# A nanobody against a bacterial acetyltransferase-like enzyme

The starting design was a nanobody (VHH) seated against a helix and neighbouring loops and strands of its target, a bacterial acetyltransferase-like enzyme of the isoleucine patch superfamily. All structures and effects were computed rather than measured.

Target: MRTPLPVDDLPVGCGISAAEFAALTCYCNASDNGPDDERRARLLGFGNGVKVAPGAIIRIGDNEIGENSFIGLYAYLNGDVRIGRNVLIGPHCSLLAGNHRFDPATQAFTRRDLARPITVGDGTWLGSGCTVTNGVAVGRCNLICANAVITRDTPDYAIMAGTPARQIGRIDPETGDYIWFDRKTEESR

Starting design: EVQLVESGGGLVQPGGSLRLSCAASGVTSSSTVMGWFRQAPGKGREFVATHRRSRRTSRTNYADSVKGRFTISRDNAGNSVYLQMNSLRAEDTAVYYCLFLVQIDDYDGGQRMYWGQGTQVTVSS

Predicted structure:
């Protein structure tokens, strides 16, 4: 249905028209993990098999996204972000290849200053809400648990969790089994 | 105001060649993507080819149906894109549209998508 919502039915503080609100609601629910998400990726100039879900924001033109990778709902890629092949980026992930330096003369952070690339190795899955900070290299075939904040490079086949993230296990490349490093640490939180 | 104008379409025999051009005016910043899409009568607009350029690399992507027959290229000044179409077939008949994705804000990385008006390509005996 395309009937505009009455003004009085709009959320308090909404700065968009009823038609825009309805269209945005439909757009956010339109990810098909298929042809539409692939079409969205092609409009951004990415290769075959790349899928970009609705609401994902890919800024600054140095991004690379390898074949068959999925950029999830509302993911934010800013700066020189290099995604490998067969990578799954969960919803609301932020990959932020940018930095601001504190300037003691002004007692404030500079505008964009030094940016170093972020890389995400082939086969990695970033769970929902993960953050990767400036200059980090995430290894191949990682499982990055939901809401993890990755501030340092990770080895291949790592299982990472926490804020800031630490390695809590690994994936056996032959069996696919998860091998946990410290059961007592996992049980404590 | 950014405007994109396609040229080079026309009527050609099967097996023939055409070269499409798209020139942009009013562009004041770099284009990260230049590409070609096409639309046959009664069908949706479909991907043909793109050229994506970053500081480090450039990459071309082609629809499977045109690989080996079509070649995308761009002017080094960044304001024109071309499509060399060889070994044309009846199924290549369509209106061809160029696409530019132009970076409009270096600070925020904002981008805007522009489409041309289209140029007709007809492949017929």
């Amino acid at each position: 249905m395309r009937t505009p919502l009455p003004v009085d039915d709009l959320p308090v503080g909404c700065g968009i028209s009823a038609a825009e609100f309805a269209a945005l609601t439909c757009y956010c629910n339109a990810s098909d993990n298929g042809p539409d998400d692939e079409r969205r990726a092609r409009l951004l100039g990415f290769g075959n098999g790349v899928k970009v879900a609705p609401g994902a924001i890919i800024r600054i033109g140095d991004n690379e996204i390898g074949e068959n990778s999925f950029i999830g709902l509302y993911a934010y890629l800013n700066g020189d972000v290099r995604i490998g092949r067969n990578v799954l980026i969960g919803p609301h992930c932020s990959l932020l290849a940018g930095n601001h330096r504190f300037d003691p003369a002004t007692q404030a952070f500079t505008r964009r200053d030094l940016a170093r690339p972020i890389t995400v190795g082939d086969g990695t899955w970033l769970g929902s809400g993960c953050t990767v900070t400036n200059g980090v290299a995430v290894g191949r075939c990682n499982l990055i648990c939901a809401n993890a904040v990755i501030t340092r490079d990770t080895p291949d086949y790592a299982i990472m969790a926490g804020t800031p993230a630490r390695q809590i296990g690994r994936i056996d490349p032959e069996t696919g089994d998860y091998i946990w490093f410290d059961r007592k640490t996992e049980e404590s939180r | 105001e950014v405007q994109l104008v396609e040229s080079g379409g026309g009527l050609v025999q099967p097996g023939g060649s055409l070269r499409l051009s798209c020139a942009a005016s009013g562009v004041t910043s770099s284009s990260t993507v230049m590409g070609w899409f096409r639309q046959a009568p009664g069908k949706g607009r479909e991907f043909v080819a793109t050229h994506r350029r970053s500081r480090r690399t450039s990459r071309t992507n082609y629809a499977d149906s045109v690989k080996g027959r079509f070649t995308i290229s761009r002017d080094n000044a960044g304001n024109s894109v071309y499509l060399q179409m060889n070994s044309l077939r009846a199924e290549d008949t369509a209106v061809y549209y160029c696409l530019f994705l132009v970076q409009i804000d270096d600070y925020d990385g904002g981008q805007r998508m522009y489409w041309g008006q289209g140029t007709q390509v007809t492949v017929s005996s």

Numbering ran sequentially along each chain, without an antibody scheme. Binder Phe37, Leu99, Met113 and Trp115 gathered around target Leu43, while binder Val33 and Leu101 met target Leu44. CDR2 made polar contacts with target Asp62 and Glu64, and CDR3 reached target Ile58, Arg59 and Arg111. Each trial introduced binder substitutions into the parent sequence, the best design so far, and was compared with it.

## Ser54Arg and Thr57His

Per the model, Ser54Arg with Thr57His probably lowered affinity. Binder Ser54 had grazed target Gly61, Asp62 and Glu64, and binder Thr57 had hydrogen-bonded to that glutamate. Losing this bond may have mattered, but the variant could not be placed reliably and was discarded.

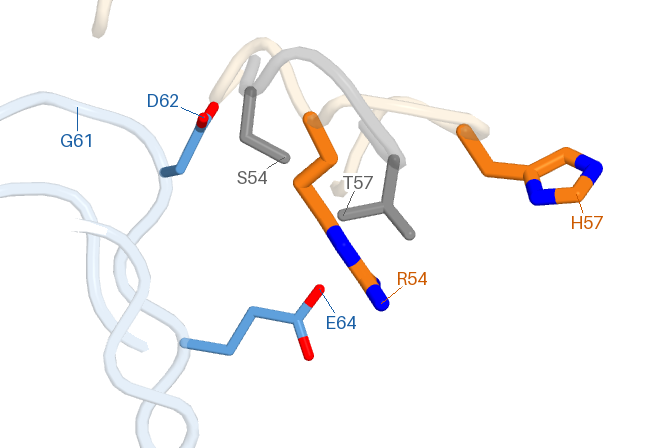
Ser54Arg and Thr57His overlaid on the parent pose, with old side chains gray, new ones orange, and target Gly61, Asp62 and Glu64 blue. Here and below, any dashes link polar atoms that lie close in one sampled model; the text goes by what most predictions agree on, which may be fewer bonds.

## Arg52His and Tyr107Val

The Arg52His and Tyr107Val substitutions greatly reduced predicted affinity and were dropped. Binder Arg52 had hydrogen-bonded to the target's Leu44 backbone, and binder Tyr107 had rested against target Arg111. The shorter replacements may have reached neither partner, although no dependable pose emerged.

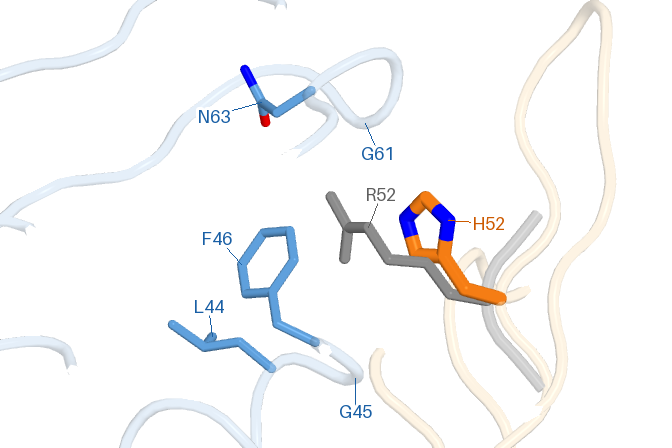
Arg52His overlaid on the parent pose near target Leu44, Gly45 and Phe46.

## Leu99Glu and Tyr107Glu

With Leu99Glu and Tyr107Glu, the complex was expected to form far less readily, so neither was kept. The original side chains had contacted target Leu43 and Arg111, respectively. The new geometry was uncertain, but burying a carboxylate beside leucine would plausibly be costly.

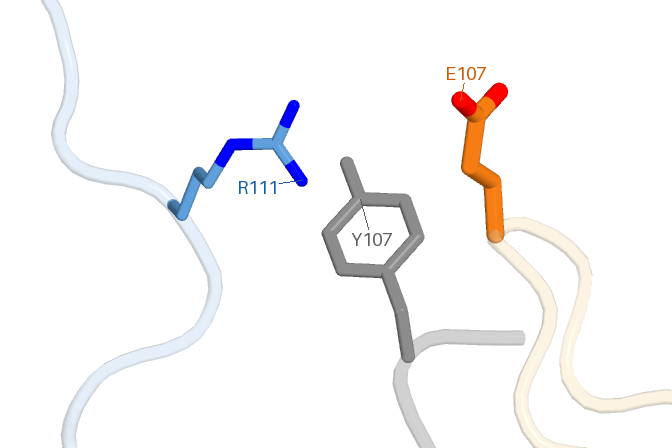
Tyr107Glu overlaid on the parent pose beside target Arg111.

## Thr32Ile and Tyr107Asp

Per the model, Thr32Ile with Tyr107Asp probably left affinity about unchanged, and the parent sequence stood. Binder Ile32 gained packing against target Gly61, while binder Asp107 nearly lost target Arg111. The pose shifted, and gains may have offset losses. Tolerance of this aspartate hinted that Leu99Glu had been the preceding trial's greater liability.

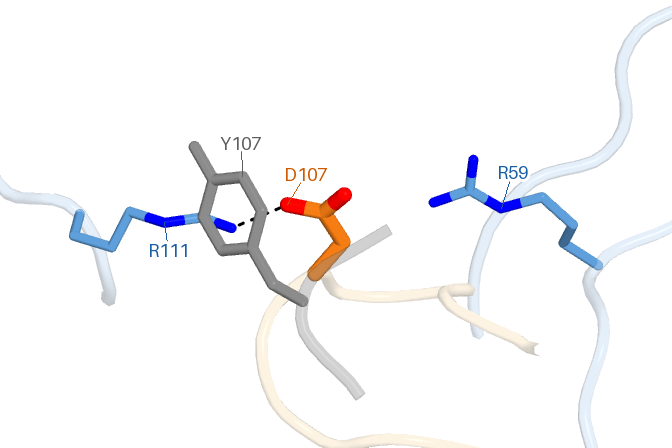
Tyr107Asp with target Arg59 and Arg111.

## Leu99Tyr and Gly109Tyr

The Leu99Tyr and Gly109Tyr substitutions greatly enhanced predicted affinity and were carried forward. Binder Tyr99 preserved packing against target Leu43 and added a hydrogen bond to its backbone. Where glycine had only brushed target Arg59, binder Tyr109 covered target Arg59, Ile60, Gly61, Gly79 and Asp80. Glycines leave backbone exposed, which probably suited a flat ring.

The pose also shifted, letting binder Thr50 and Arg52 hydrogen-bond to the backbones of target Arg42 and Gly61, respectively. Neither tyrosine could be credited alone.

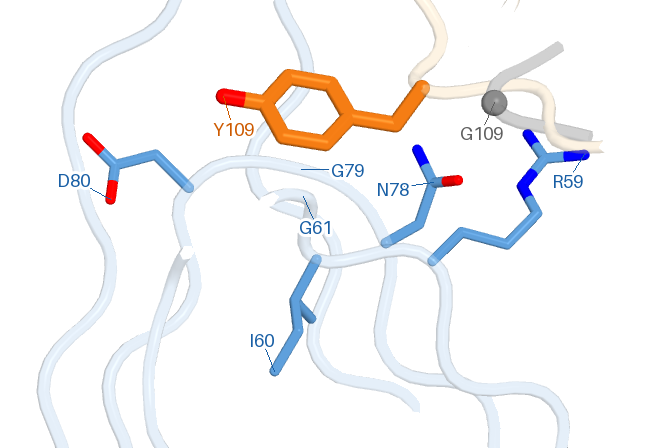
Gly109Tyr with target Arg59 to Gly61 and Asn78 to Asp80.

## Val33Arg and Thr57His

With Val33Arg and Thr57His, the complex was predicted to form much less readily, and both were rejected. Binder Arg33 kept valine's contact with target Leu44 and bonded to its backbone, while binder His57 met target Glu64 more fully than threonine had. However, binder Phe47 and Thr50 lost their hold on target Arg42, which may have outweighed these gains.

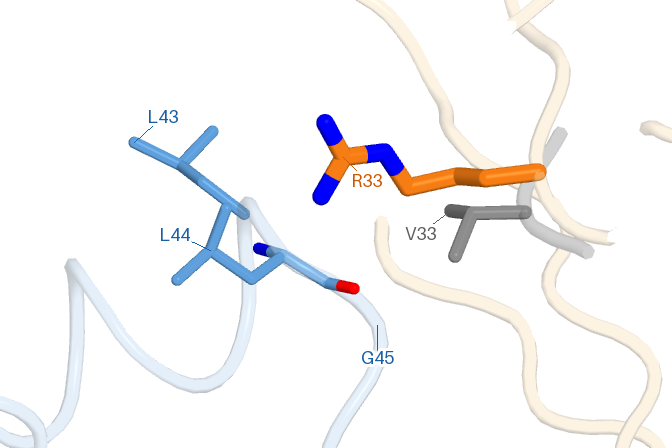
Val33Arg with target Leu43, Leu44 and Gly45.

## Thr50Gly, Thr57Ser, Tyr99Ile and Leu101Arg

Per the model, Thr50Gly, Thr57Ser, Tyr99Ile and Leu101Arg together probably lowered affinity sharply. None was retained, and no reliable pose resulted. Binder Thr57 and Leu101 had made only marginal contacts, but binder Thr50 and Tyr99 had hydrogen-bonded to the target helix. Removing their hydroxyls, or adding charge near target Leu44, could have been responsible.

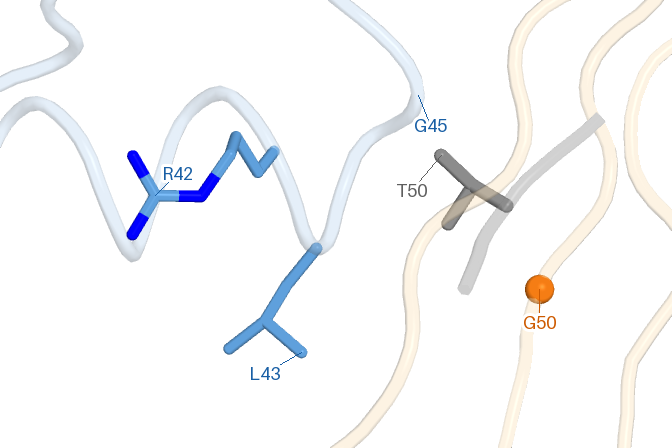
Thr50Gly with target Arg42, Leu43 and Gly45.

## Tyr99Thr, Asp105Glu, Tyr107Asn and Arg112Lys

The Tyr99Thr, Asp105Glu, Tyr107Asn and Arg112Lys substitutions strongly reduced predicted affinity and were set aside. Binder Asp105 and Tyr107 had engaged target Arg112 through a salt bridge and packing, whereas the binder's own Arg112 hardly met the target. Threonine was probably too short to replace binder Tyr99 against target Leu43, but an uncertain pose left the cause open.

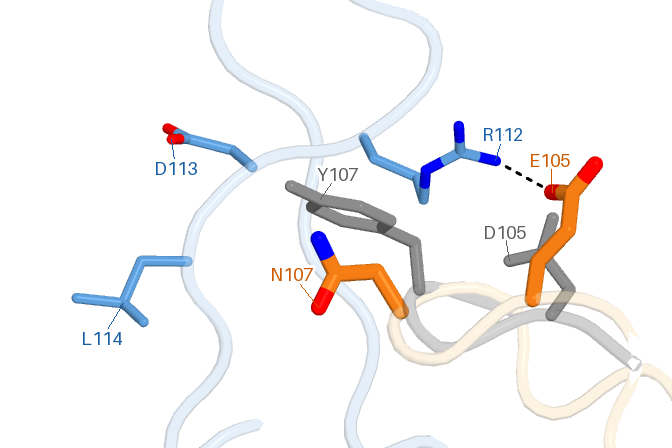
Tyr107Asn and Asp105Glu with target Arg112, Asp113 and Leu114.

## Thr50Tyr and Tyr109Ser

With Thr50Tyr and Tyr109Ser, the complex was expected to form far less readily, leaving the parent sequence unchanged. The model found no convincing placement. Serine presumably surrendered the ring's broad contact around target Gly61 and Gly79, while tyrosine at binder position 50 may have crowded the target helix.

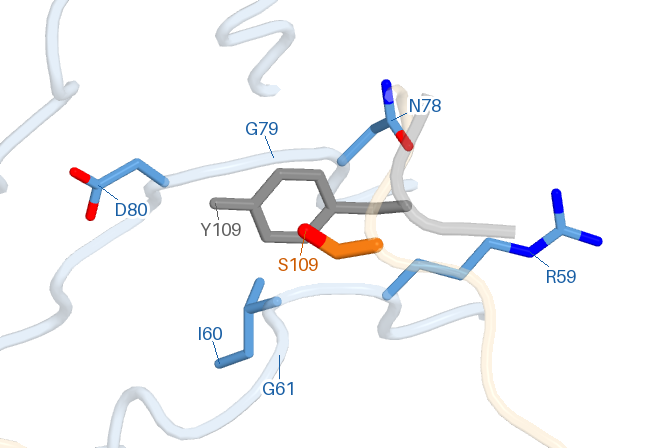
Tyr109Ser with target Arg59, Gly61 and Gly79.

## Thr50Gln and Ser54Asn

Per the model, Thr50Gln with Ser54Asn probably caused a large loss of affinity, and neither was adopted. Binder Thr50 had hydrogen-bonded to the target's Arg42 backbone, and binder Ser54 to target Glu64. The larger amides may not have fitted where short hydroxyl side chains did, though the pose was unresolved.

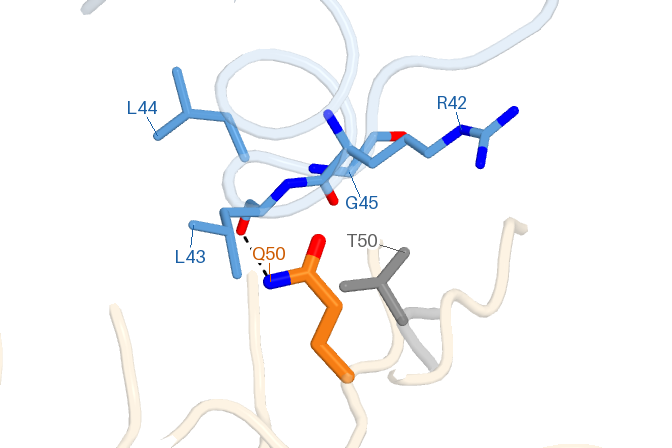
Thr50Gln with target Arg42 to Gly45.

## Ser31Val, Thr32Ile, Ser54Val and Asp108Thr

The Ser31Val, Thr32Ile, Ser54Val and Asp108Thr substitutions enhanced predicted affinity, and all entered the parent sequence. Binder Ile32 turned a glancing contact with target Gly61 and Asp62 into packing. Binder Val54 lay against target Glu64 without serine's hydrogen bond. The backbone of binder Thr108 stayed bonded to target Asn78 but released target Arg59, and binder position 31 still made no stable contact. Added nonpolar packing may have helped, although no substitution was isolated.

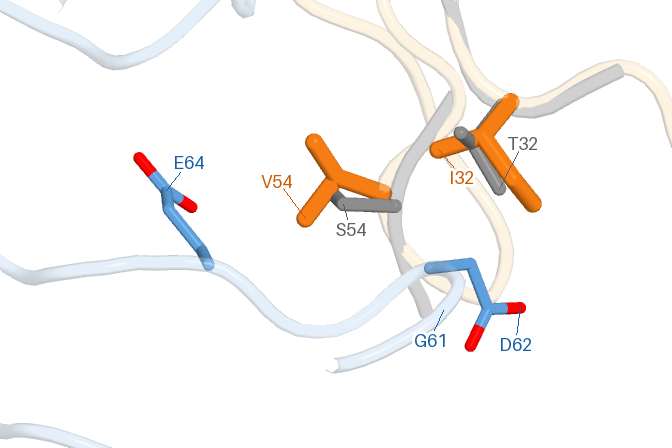
Ser54Val and Thr32Ile with target Gly61, Asp62 and Glu64.

## Ile32Val and Arg55Tyr

With Ile32Val and Arg55Tyr, the complex was predicted to form less readily, so both were dropped. The smaller binder Val32 lost target Asp62. Binder Tyr55 kept the backbone hydrogen bond to that aspartate but lacked arginine's hydrogen bond to target Asn63 and salt bridge with target Asp80. This acidic patch seemed to prefer a positive charge.

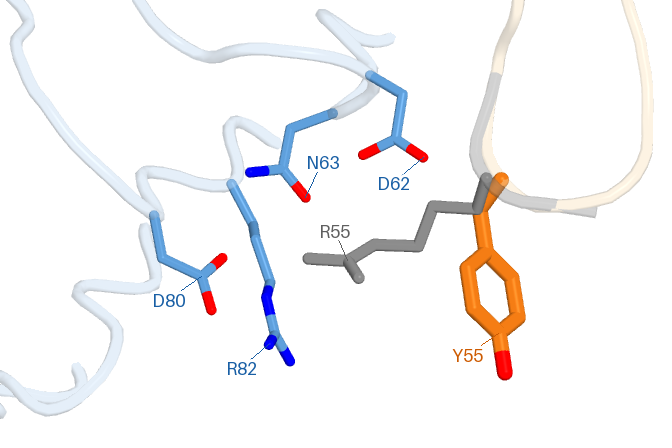
Arg55Tyr with target Asp62, Asn63, Asp80 and Arg82.

## Arg59Val and Thr108Val

Per the model, Arg59Val with Thr108Val probably lowered affinity, and the parent sequence was retained. Binder Arg59 had lain across target Phe46 and Gly47 and formed a salt bridge with target Glu64, whereas valine merely skimmed target Gly45. That loss seemed the likelier cause, since binder Val108 made backbone hydrogen bonds to both target Asn78 and target Arg59.

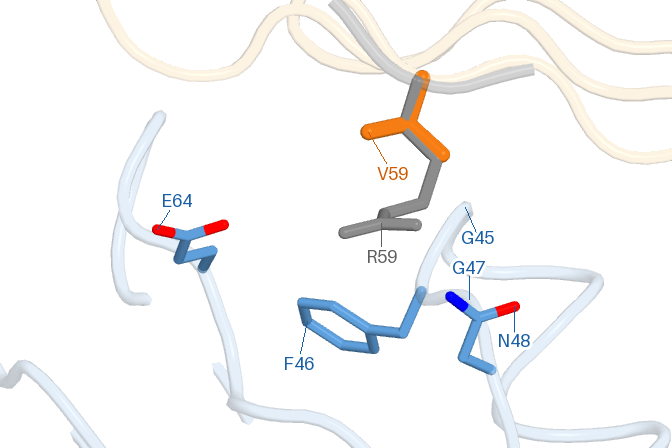
Arg59Val with target Gly45, Phe46, Gly47 and Glu64.

## Ile32Tyr, Arg59Tyr, Asp105Lys and Gly110Gln

The Ile32Tyr, Arg59Tyr, Asp105Lys and Gly110Gln substitutions greatly reduced modelled affinity and were discarded. Contacts at binder positions 32 and 110 changed little. Binder positions 59 and 105 lost their salt bridges to target Glu64 and Arg112, and binder Thr108 released target Asn78. Together, these polar losses offered a plausible explanation.

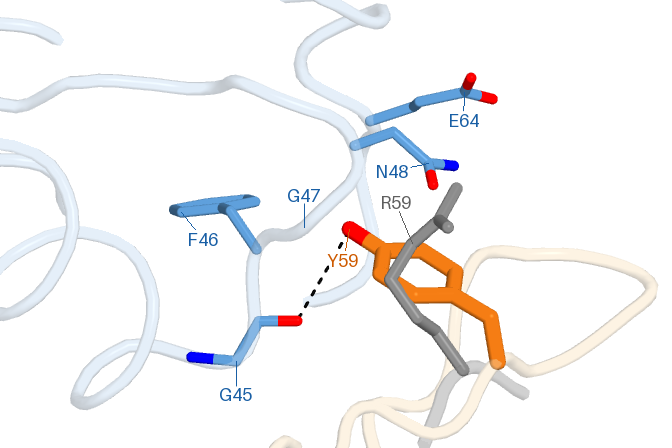
Arg59Tyr with target Gly45 to Asn48 and Glu64.

## Gln111Asn and Met113Leu

With Gln111Asn and Met113Leu, the complex was expected to form more readily, and both were kept. Binder Asn111 preserved the hydrogen bond to the target's Ile58 backbone but gave up packing against target Arg59. Binder Leu113 met target Leu43, which methionine no longer steadily contacted. This hydrophobic contact may have compensated for losses elsewhere, including the salt bridge from binder Asp105.

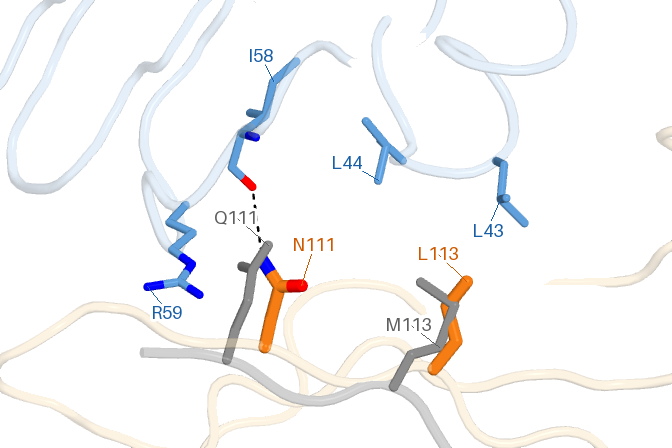
Gln111Asn and Met113Leu with target Leu43, Leu44, Ile58 and Arg59.

## The final design and the target's preferences

The best design carried Ser31Val, Thr32Ile, Ser54Val, Leu99Tyr, Asp108Thr, Gly109Tyr, Gln111Asn and Met113Leu. Its interface was confidently modelled, and its predicted affinity far exceeded that of the start.

Final design: EVQLVESGGGLVQPGGSLRLSCAASGVTSSVIVMGWFRQAPGKGREFVATHRRVRRTSRTNYADSVKGRFTISRDNAGNSVYLQMNSLRAEDTAVYYCYFLVQIDDYTYGNRLYWGQGTQVTVSS

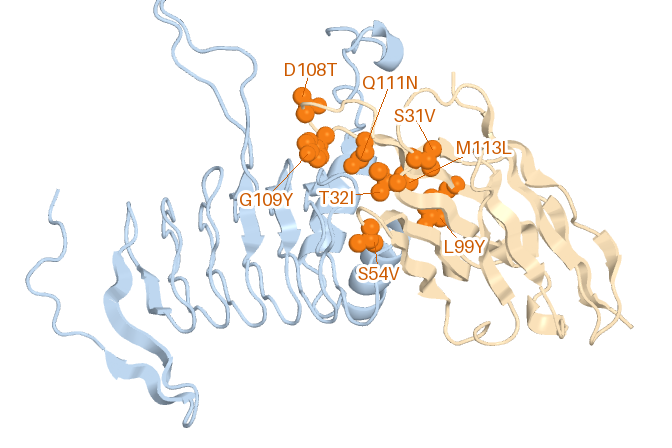
The final complex, with the target pale blue, the binder pale orange and substituted side chains as orange spheres.

Because substitutions came in groups, preferences at single positions remained inferences. The predictions favored enclosing target Leu43 with aromatic and aliphatic side chains (binder Phe37, Tyr99, Leu113 and Trp115) and laying a ring, binder Tyr109, over target Gly61 and Gly79. They also favored binder arginines at 53, 55 and 59 opposite target Asp62, Asp80 and Glu64, respectively, with binder Arg52 and Asn111 bonding to target backbone. Branched nonpolar residues suited binder positions 32 and 54.

The predictions disfavored variants that introduced charge beside the target's leucines at binder positions 33, 99 or 101, replaced the compact binder Thr50, shrank binder Tyr99 or Tyr109, or removed binder Arg52, Arg55 or Arg59.